# Mutating a minibinder against a SufE family protein

An arginine stands out on the last helix of the SufE family protein from Candidatus Karelsulcia muelleri, its positive charge set beside a patch of mostly hydrophobic side chains. This is the site that our 66-residue helical minibinder covers in the starting model.

The target: MNSHSLIHREKQILHIFSTLKSKKNISKYLIYVGKKINYSPFFLNKNNLLSGCQTKIWLFFFYKKKYLFILSYSDSIIIRALTFFLTKIYSNNLPLNIINYSSVLLKNKILKSFFSNQKNNALQIIINRIRYQAVKSLI

The starting binder: MTKEEKVLKFIKDNGLEDLLPAVYRAFKEHPGNDGVLEAMIIILRRLAKDGKAKEQKELVKFVLVN

The predicted pose of the binder on its target:
Amino acid sequence: MNSHSLIHREKQILHIFSTLKSKKNISKYLIYVGKKINYSPFFLNKNNLLSGCQTKIWLFFFYKKKYLFILSYSDSIIIRALTFFLTKIYSNNLPLNIINYSSVLLKNKILKSFFSNQKNNALQIIINRIRYQAVKSLI
Amino acid sequence: MTKEEKVLKFIKDNGLEDLLPAVYRAFKEHPGNDGVLEAMIIILRRLAKDGKAKEQKELVKFVLVN
Repeated sequence: MNSHSLIHREKQILHIFSTLKSKKNISKYLIYVGKKINYSPFFLNKNNLLSGCQTKIWLFFFYKKKYLFILSYSDSIIIRALTFFLTKIYSNNLPLNIINYSSVLLKNKILKSFFSNQKNNALQIIINRIRYQAVKSLI
Repeated sequence: MTKEEKVLKFIKDNGLEDLLPAVYRAFKEHPGNDGVLEAMIIILRRLAKDGKAKEQKELVKFVLVN
């Protein structure tokens, strides 16, 4: 049930990108989305900062009952938007559903051609950090 | 023990040796902690399929806490 929710959310996001038709429009859209994302400085601290990225990316994890929730921020507007879309796919889900899910966003050939190696690396690090958090929560 | 060695020991102790080809592939394709994470997910998916929730917790504790 919740793993269907992740695939549905990702399909909705991929559909949005498919309607944009060009790299230029995708970039404009990502900038538009990233500029609207506001976060409290409360969670923008060292403990939430991802390692291994040239761009500063923060992920904050919390649980309500058994569901894992994810908040994100980045000092790069485009990375901020991409990270936000990843959180929309994964957040508010059972950890086991997150672990069993294989995102197609990174495998989509059209989107991969639009993203730099830096952006693709950042997305992989974010996905792995989310997957790590879900695995750790099974204790 | 390294985390990789802990993963391999868990496999042996729990009769999951049929997963070894995939686990070794994960280690080869993903250096360090990423490969450990991939290997753990392979095992966790099998344990979830088999309804072995206790063993899922044991794996996570053994590899990530110890």

Every structure and outcome here comes from a computed model of the interface, and none is a laboratory measurement.

The arginine is R131. Residues numbered 96 and above belong to the target, while those up to 66, including every mutation, belong to the binder. On the binder's helix 3, E38 forms a salt bridge with R131, while L37, I41 and L44 lie against the stretch from N128 to L138. R45 reaches over to the backbone of I99. From helix 4, V60, K61 and L64 cover Y132, V135 and I139 between them.

Each variant is made from the current lead and compared with it, beginning with the starting binder.

## A48N

With A48N, the binder is predicted to bind more tightly. The alanine on helix 3 has no lasting contact with the target, whereas asparagine just reaches L96 and N100. A small amide plausibly suits this partly polar edge of the site, although no hydrogen bond is evident. This variant becomes the current lead.

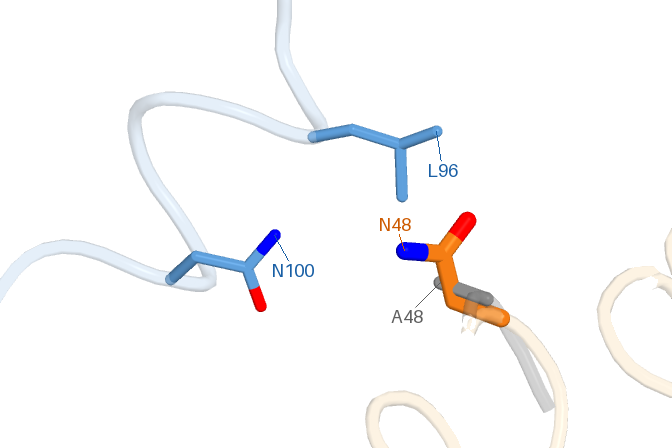
A48N beside target L96 and N100, with the old side chain in gray, the new one in orange and target residues in blue. Dashes in these pictures mark polar contacts in a single prediction; the discussion ignores those that don't recur across predictions.

## Q56N

Predicted binding is far weaker with Q56N. Glutamine on helix 4 grazes target L96, and with asparagine the model cannot settle on a placement for the binder. The amide is preserved but sits one carbon closer to the backbone, which suggests that reach matters here.

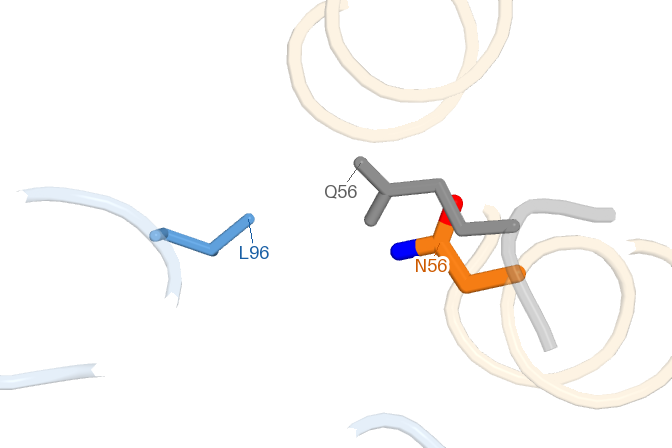
Q56N near target L96.

## D34K

D34K underperforms badly in silico. The aspartate on helix 3 only brushes target N128, yet lysine leaves the binder without a reliable docking position. Reversing a charge one helical turn from E38 may make this end of the helix a poorer neighbor for the target's R131.

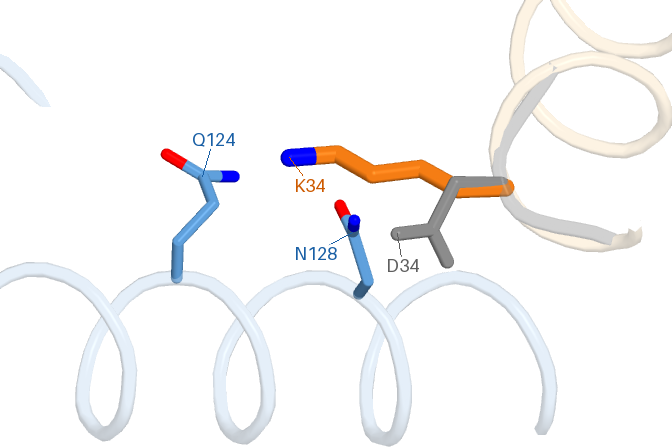
D34K laid onto the earlier design's pose, with target Q124 and N128.

## D34T and N48W

Combining D34T with N48W makes the modelled interaction much weaker. The original residues lightly touch the target, D34 at N128 and N48 at L96 and N100, and the double mutant has no convincing bound arrangement. Losing the acid could be responsible, as could fitting a large indole at the edge of the site. This variant cannot separate the two.

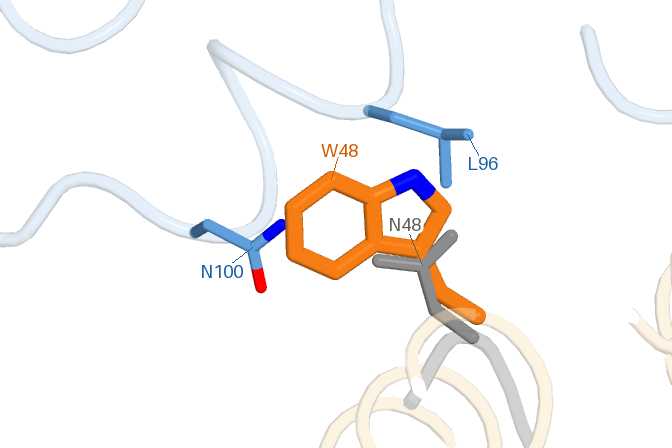
N48W beside target L96 and N100.

## L37P

Predicted affinity falls with L37P. Leucine rests against target N128, R131, Y132 and V135. With proline the binder adopts a different pose, in which position 37 meets Y132, V135, K136 and I139. Proline has less reach and no backbone NH, so it may both disturb helix 3 and fail to fill the space beside R131.

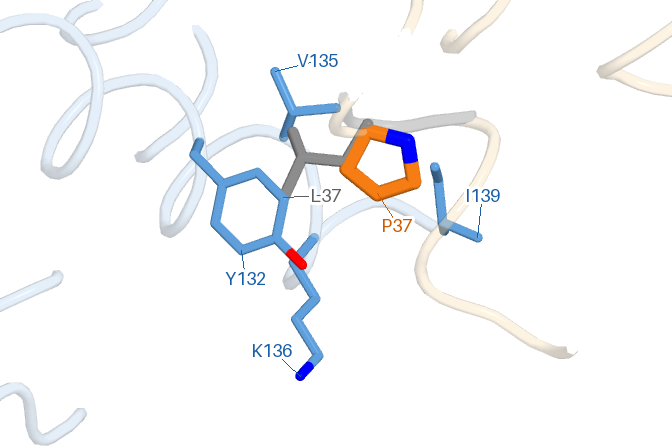
L37P with target Y132, V135, K136 and I139, the old binder laid onto the new pose.

## E38A

E38A is predicted to bind far more weakly. The salt bridge to target R131 disappears, and alanine makes no consistent contact in its place. Nearby, L37 loses R131 and I41 loses V135, although R45 gains a hydrogen bond to the backbone of N100. The glutamate seems to do two jobs, pairing with the arginine and keeping its own hydrophobic neighbors seated.

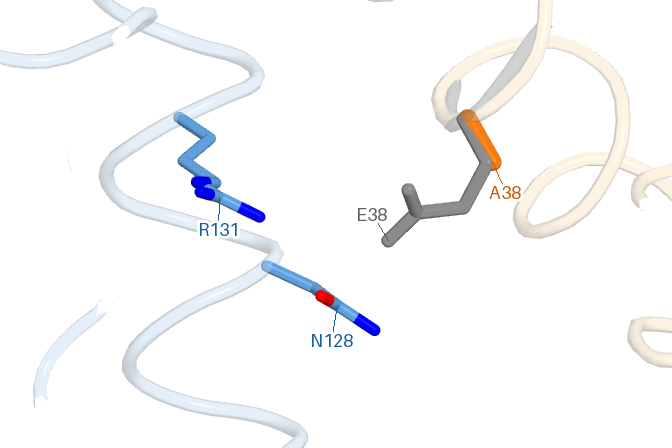
E38A with target N128 and R131.

## I41G

The modelled interaction gets much weaker with I41G. Isoleucine sits in the middle of helix 3's binding face, against target I99, R131 and V135, and with glycine the binder's position becomes uncertain. Removing the side chain probably leaves a hole in the interface, and glycine also tends to loosen a helix.

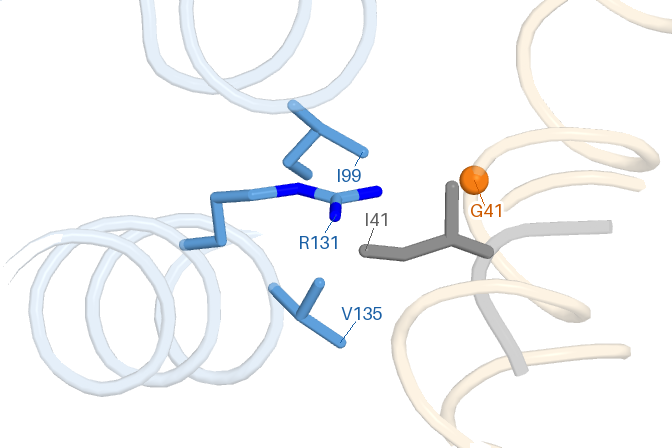
I41G facing target I99, R131 and V135.

## N14H and I43V

Together, N14H and I43V outperform the current lead in silico. Neither position 14 on helix 1 nor position 43 on helix 3 holds a contact with the target, before or after, so contacts do not explain the gain. An effect on the binder's own fold is possible, but neither mutation can be credited alone. Both are carried forward with A48N.

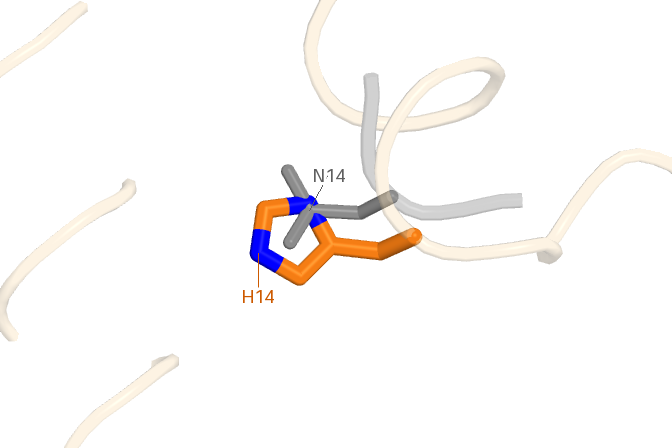
N14H, with no target residue close enough to be drawn.

## L44F

L44F sends predicted affinity sharply down. Leucine on helix 3 nestles against target V135 and L138, but the phenylalanine variant cannot be docked with any certainty. Both side chains are hydrophobic, so shape is the likely issue: a rigid, flat ring may not fit where a branched chain does.

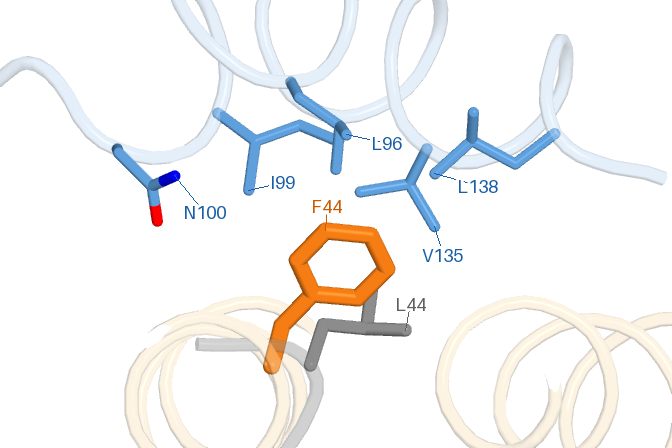
L44F among target L96, I99, N100, V135 and L138.

## K57L

For K57L, predicted binding is much weaker. Lysine on helix 4 skims target L138, so leucine might look like a natural partner, but the model finds no dependable complex. That faint contact explains little. The lysine's charge or flexibility may matter at this rim of the interface.

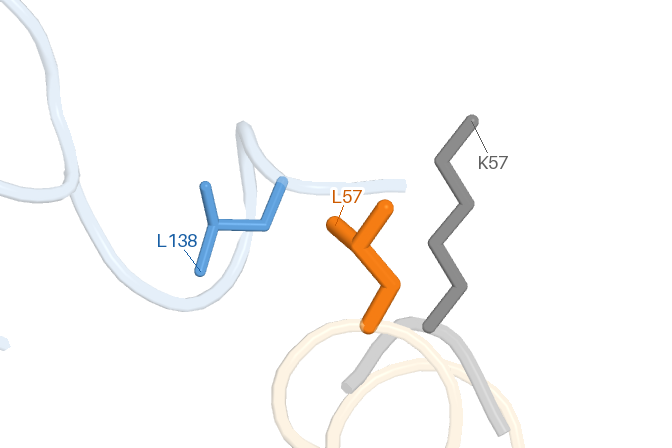
K57L next to target L138.

## K61E

K61E also underperforms by a wide margin in silico. Lysine and glutamate both lie against target I139, so the contacts offer no explanation. Charge might: I139 ends the modelled chain, and its terminal carboxylate would favor a nearby lysine over a glutamate. No such salt bridge is seen, however, so this remains a guess.

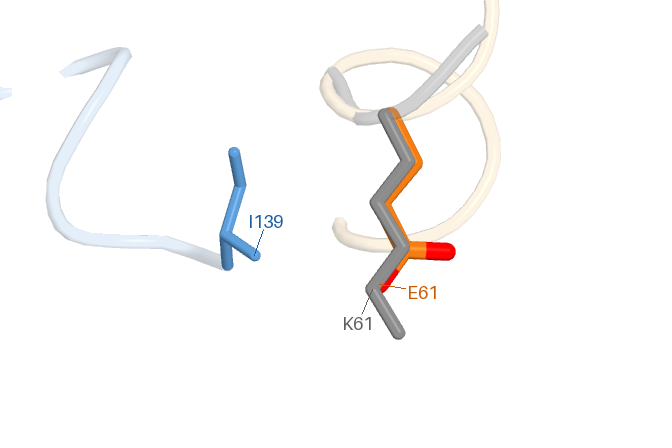
K61E against target I139.

## Q56M

The modelled interaction gets stronger with Q56M. Where glutamine grazes only target L96, methionine lightly touches both L96 and L138. It keeps the reach that asparagine lacked and adds a flexible, nonpolar end, which probably suits the two leucines. Q56M joins the current lead.

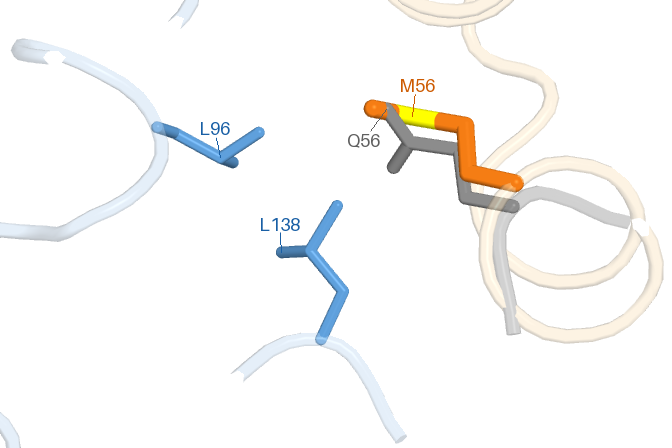
Q56M with target L96 and L138.

## L37M and R45I

The pair L37M and R45I is predicted to bind much more weakly. In the current lead, R45 hydrogen-bonds to the backbone of target I99 and Y101 and to S102, and leans on N100, despite lying near the like charge of R131. Isoleucine retains only a faint touch on N100. At position 37, methionine keeps Y132 and picks up V135 but gives up N128 and R131.

The rest of the interface shifts too. E38 and I41 gain Y132 and N48 presses closer to L96, while V60 loses V135 and L64 loses Y132. The missing hydrogen bonds are a tempting explanation, but either mutation could contribute.

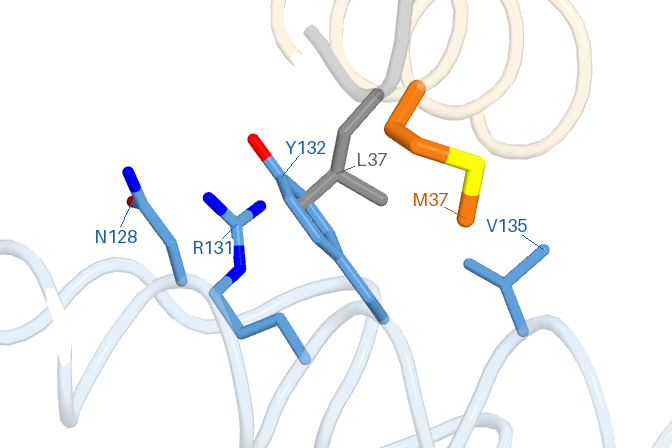
L37M with target N128, R131, Y132 and V135.

## N48L

Predicted affinity drops with N48L. Asparagine lightly touches target L96 and N100, while leucine sits more firmly against N100 and loses L96. Closer contact need not help when it puts a nonpolar group against an amide. Since asparagine also beat alanine, this position appears to prefer a small polar residue.

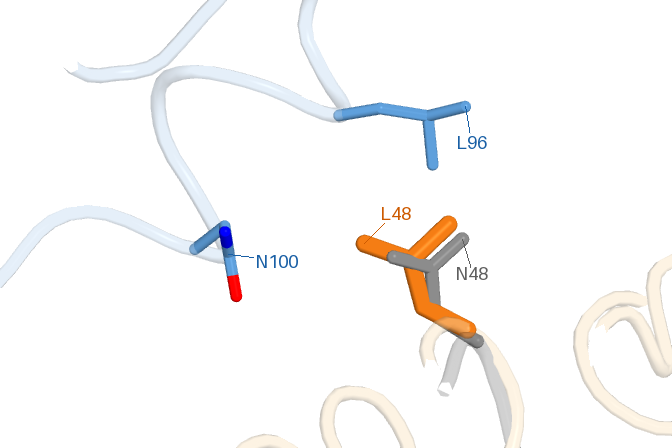
N48L beside target L96 and N100.

## V65I

V65I leaves predicted binding about the same. Valine near the end of helix 4 just reaches target I139, and isoleucine makes fuller contact with it. The extra carbon may add little at such a peripheral spot. The current lead keeps its valine.

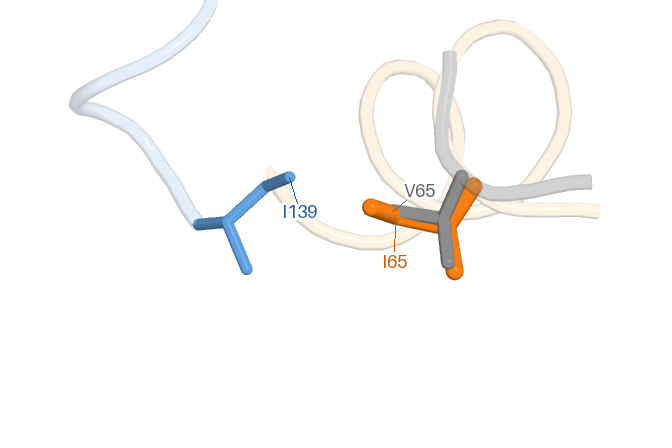
V65I next to target I139.

## K57W

With K57W, the modelled interaction is far weaker. Lysine's light contact with target L138 gives way to a complex that the model cannot place reliably. Leucine and tryptophan differ greatly in size yet fare alike, which points more toward the loss of lysine than toward bulk alone.

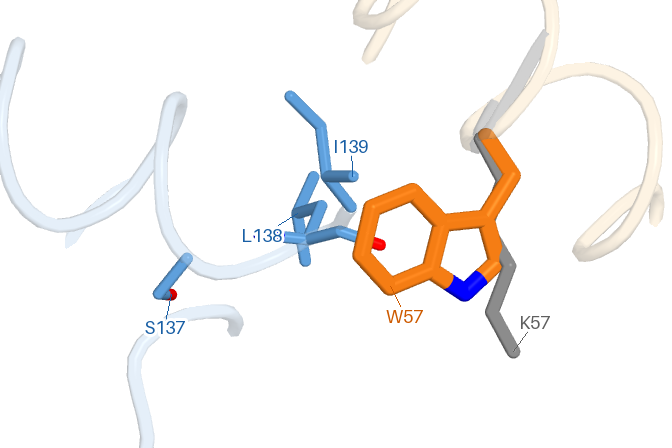
K57W laid onto the earlier design's pose, with target S137, L138 and I139.

## M56N

M56N falls well behind the current lead in predicted affinity. Asparagine still brushes target L96 but no longer reaches L138, and over on helix 3, R45 loses its hydrogen bonds to the Y101 backbone and S102. This echoes Q56N and suggests that a long side chain at 56 helps seat the binder along this side of the site.

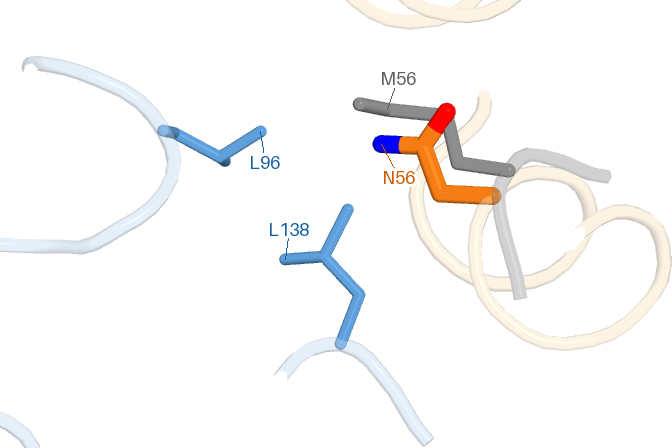
M56N with target L96 and L138.

## L44Y

L44Y is predicted to bind far more weakly. Leucine's fit against target V135 and L138 is replaced by an uncertain docking, just as with phenylalanine. Because both rings have this effect, the aromatic shape is a likelier cause than tyrosine's hydroxyl.

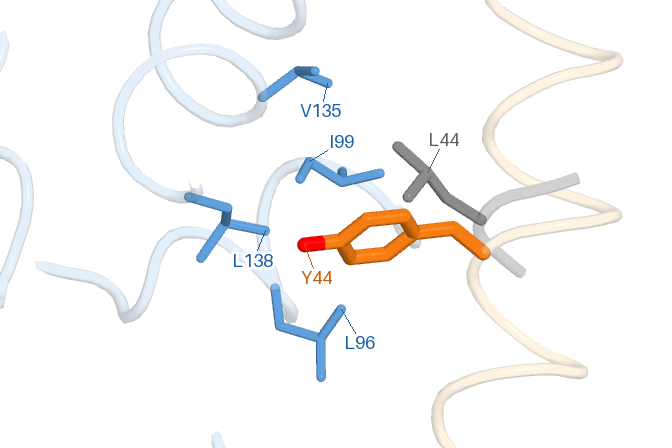
L44Y among target L96, I99, V135 and L138.

## L37S

Predicted binding weakens greatly with L37S. Leucine spans target N128, R131 and Y132, whereas serine manages only a glancing contact with Y132. A small polar group presumably cannot cover the tyrosine ring and the arginine's aliphatic stem. Every replacement tried here loses contact with N128 and R131.

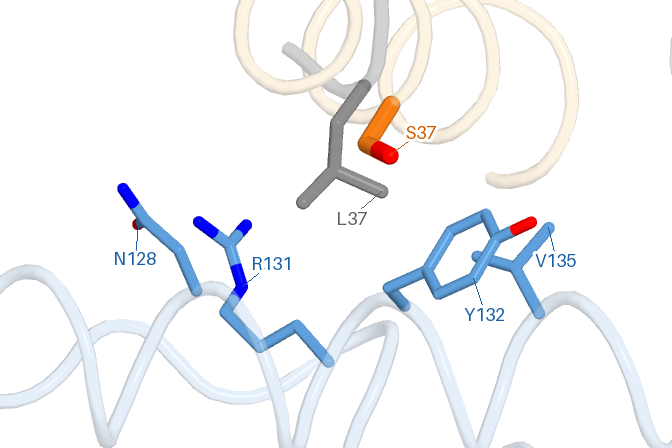
L37S with target N128, R131, Y132 and V135.

## What this target wants from a binder

The best design overall carries N14H, I43V, A48N and Q56M. It is predicted to bind far more tightly than the starting binder, and the model is confident in its interface.

The final sequence: MTKEEKVLKFIKDHGLEDLLPAVYRAFKEHPGNDGVLEAMIIVLRRLNKDGKAKEMKELVKFVLVN

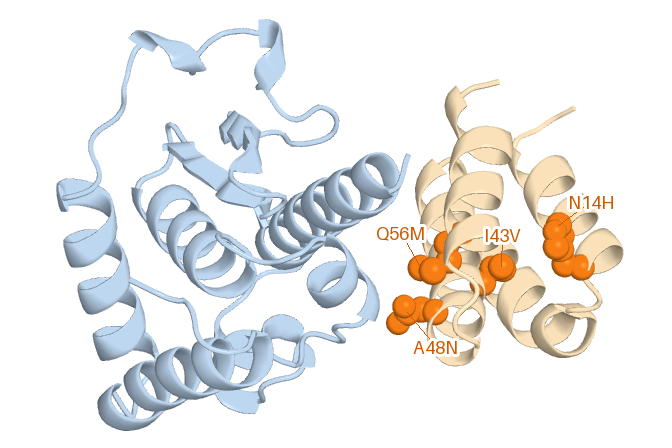
The final complex, with the target in pale blue, the binder in pale orange and side chains that differ from the start as orange spheres.

The predictions favor a binder whose helix 3 pairs an acid at 38 with target R131, alongside a row of branched aliphatic side chains. L37 covers N128, R131 and Y132, I41 meets R131 and V135, and L44 fits against V135 and L138. R45 supplies hydrogen bonds to the target's I99 to S102 segment, though it is only ever mutated alongside L37. On helix 4, V60 and L64 extend the hydrophobic surface, but neither is tested.

Around the edges, the models prefer a small amide at 48 and a long, flexible, nonpolar side chain at 56. They also favor keeping D34, K57 and K61, modest as their contacts look. Position 65 accepts valine or isoleucine, and H14 and V43 help as a pair for reasons the interface does not reveal.

The changes they disfavor are removing the acid at 38, shrinking 37 or 41, putting a ring at 44, shortening 56, making 48 or 57 strongly hydrophobic, and reversing the charge at 34 or 61.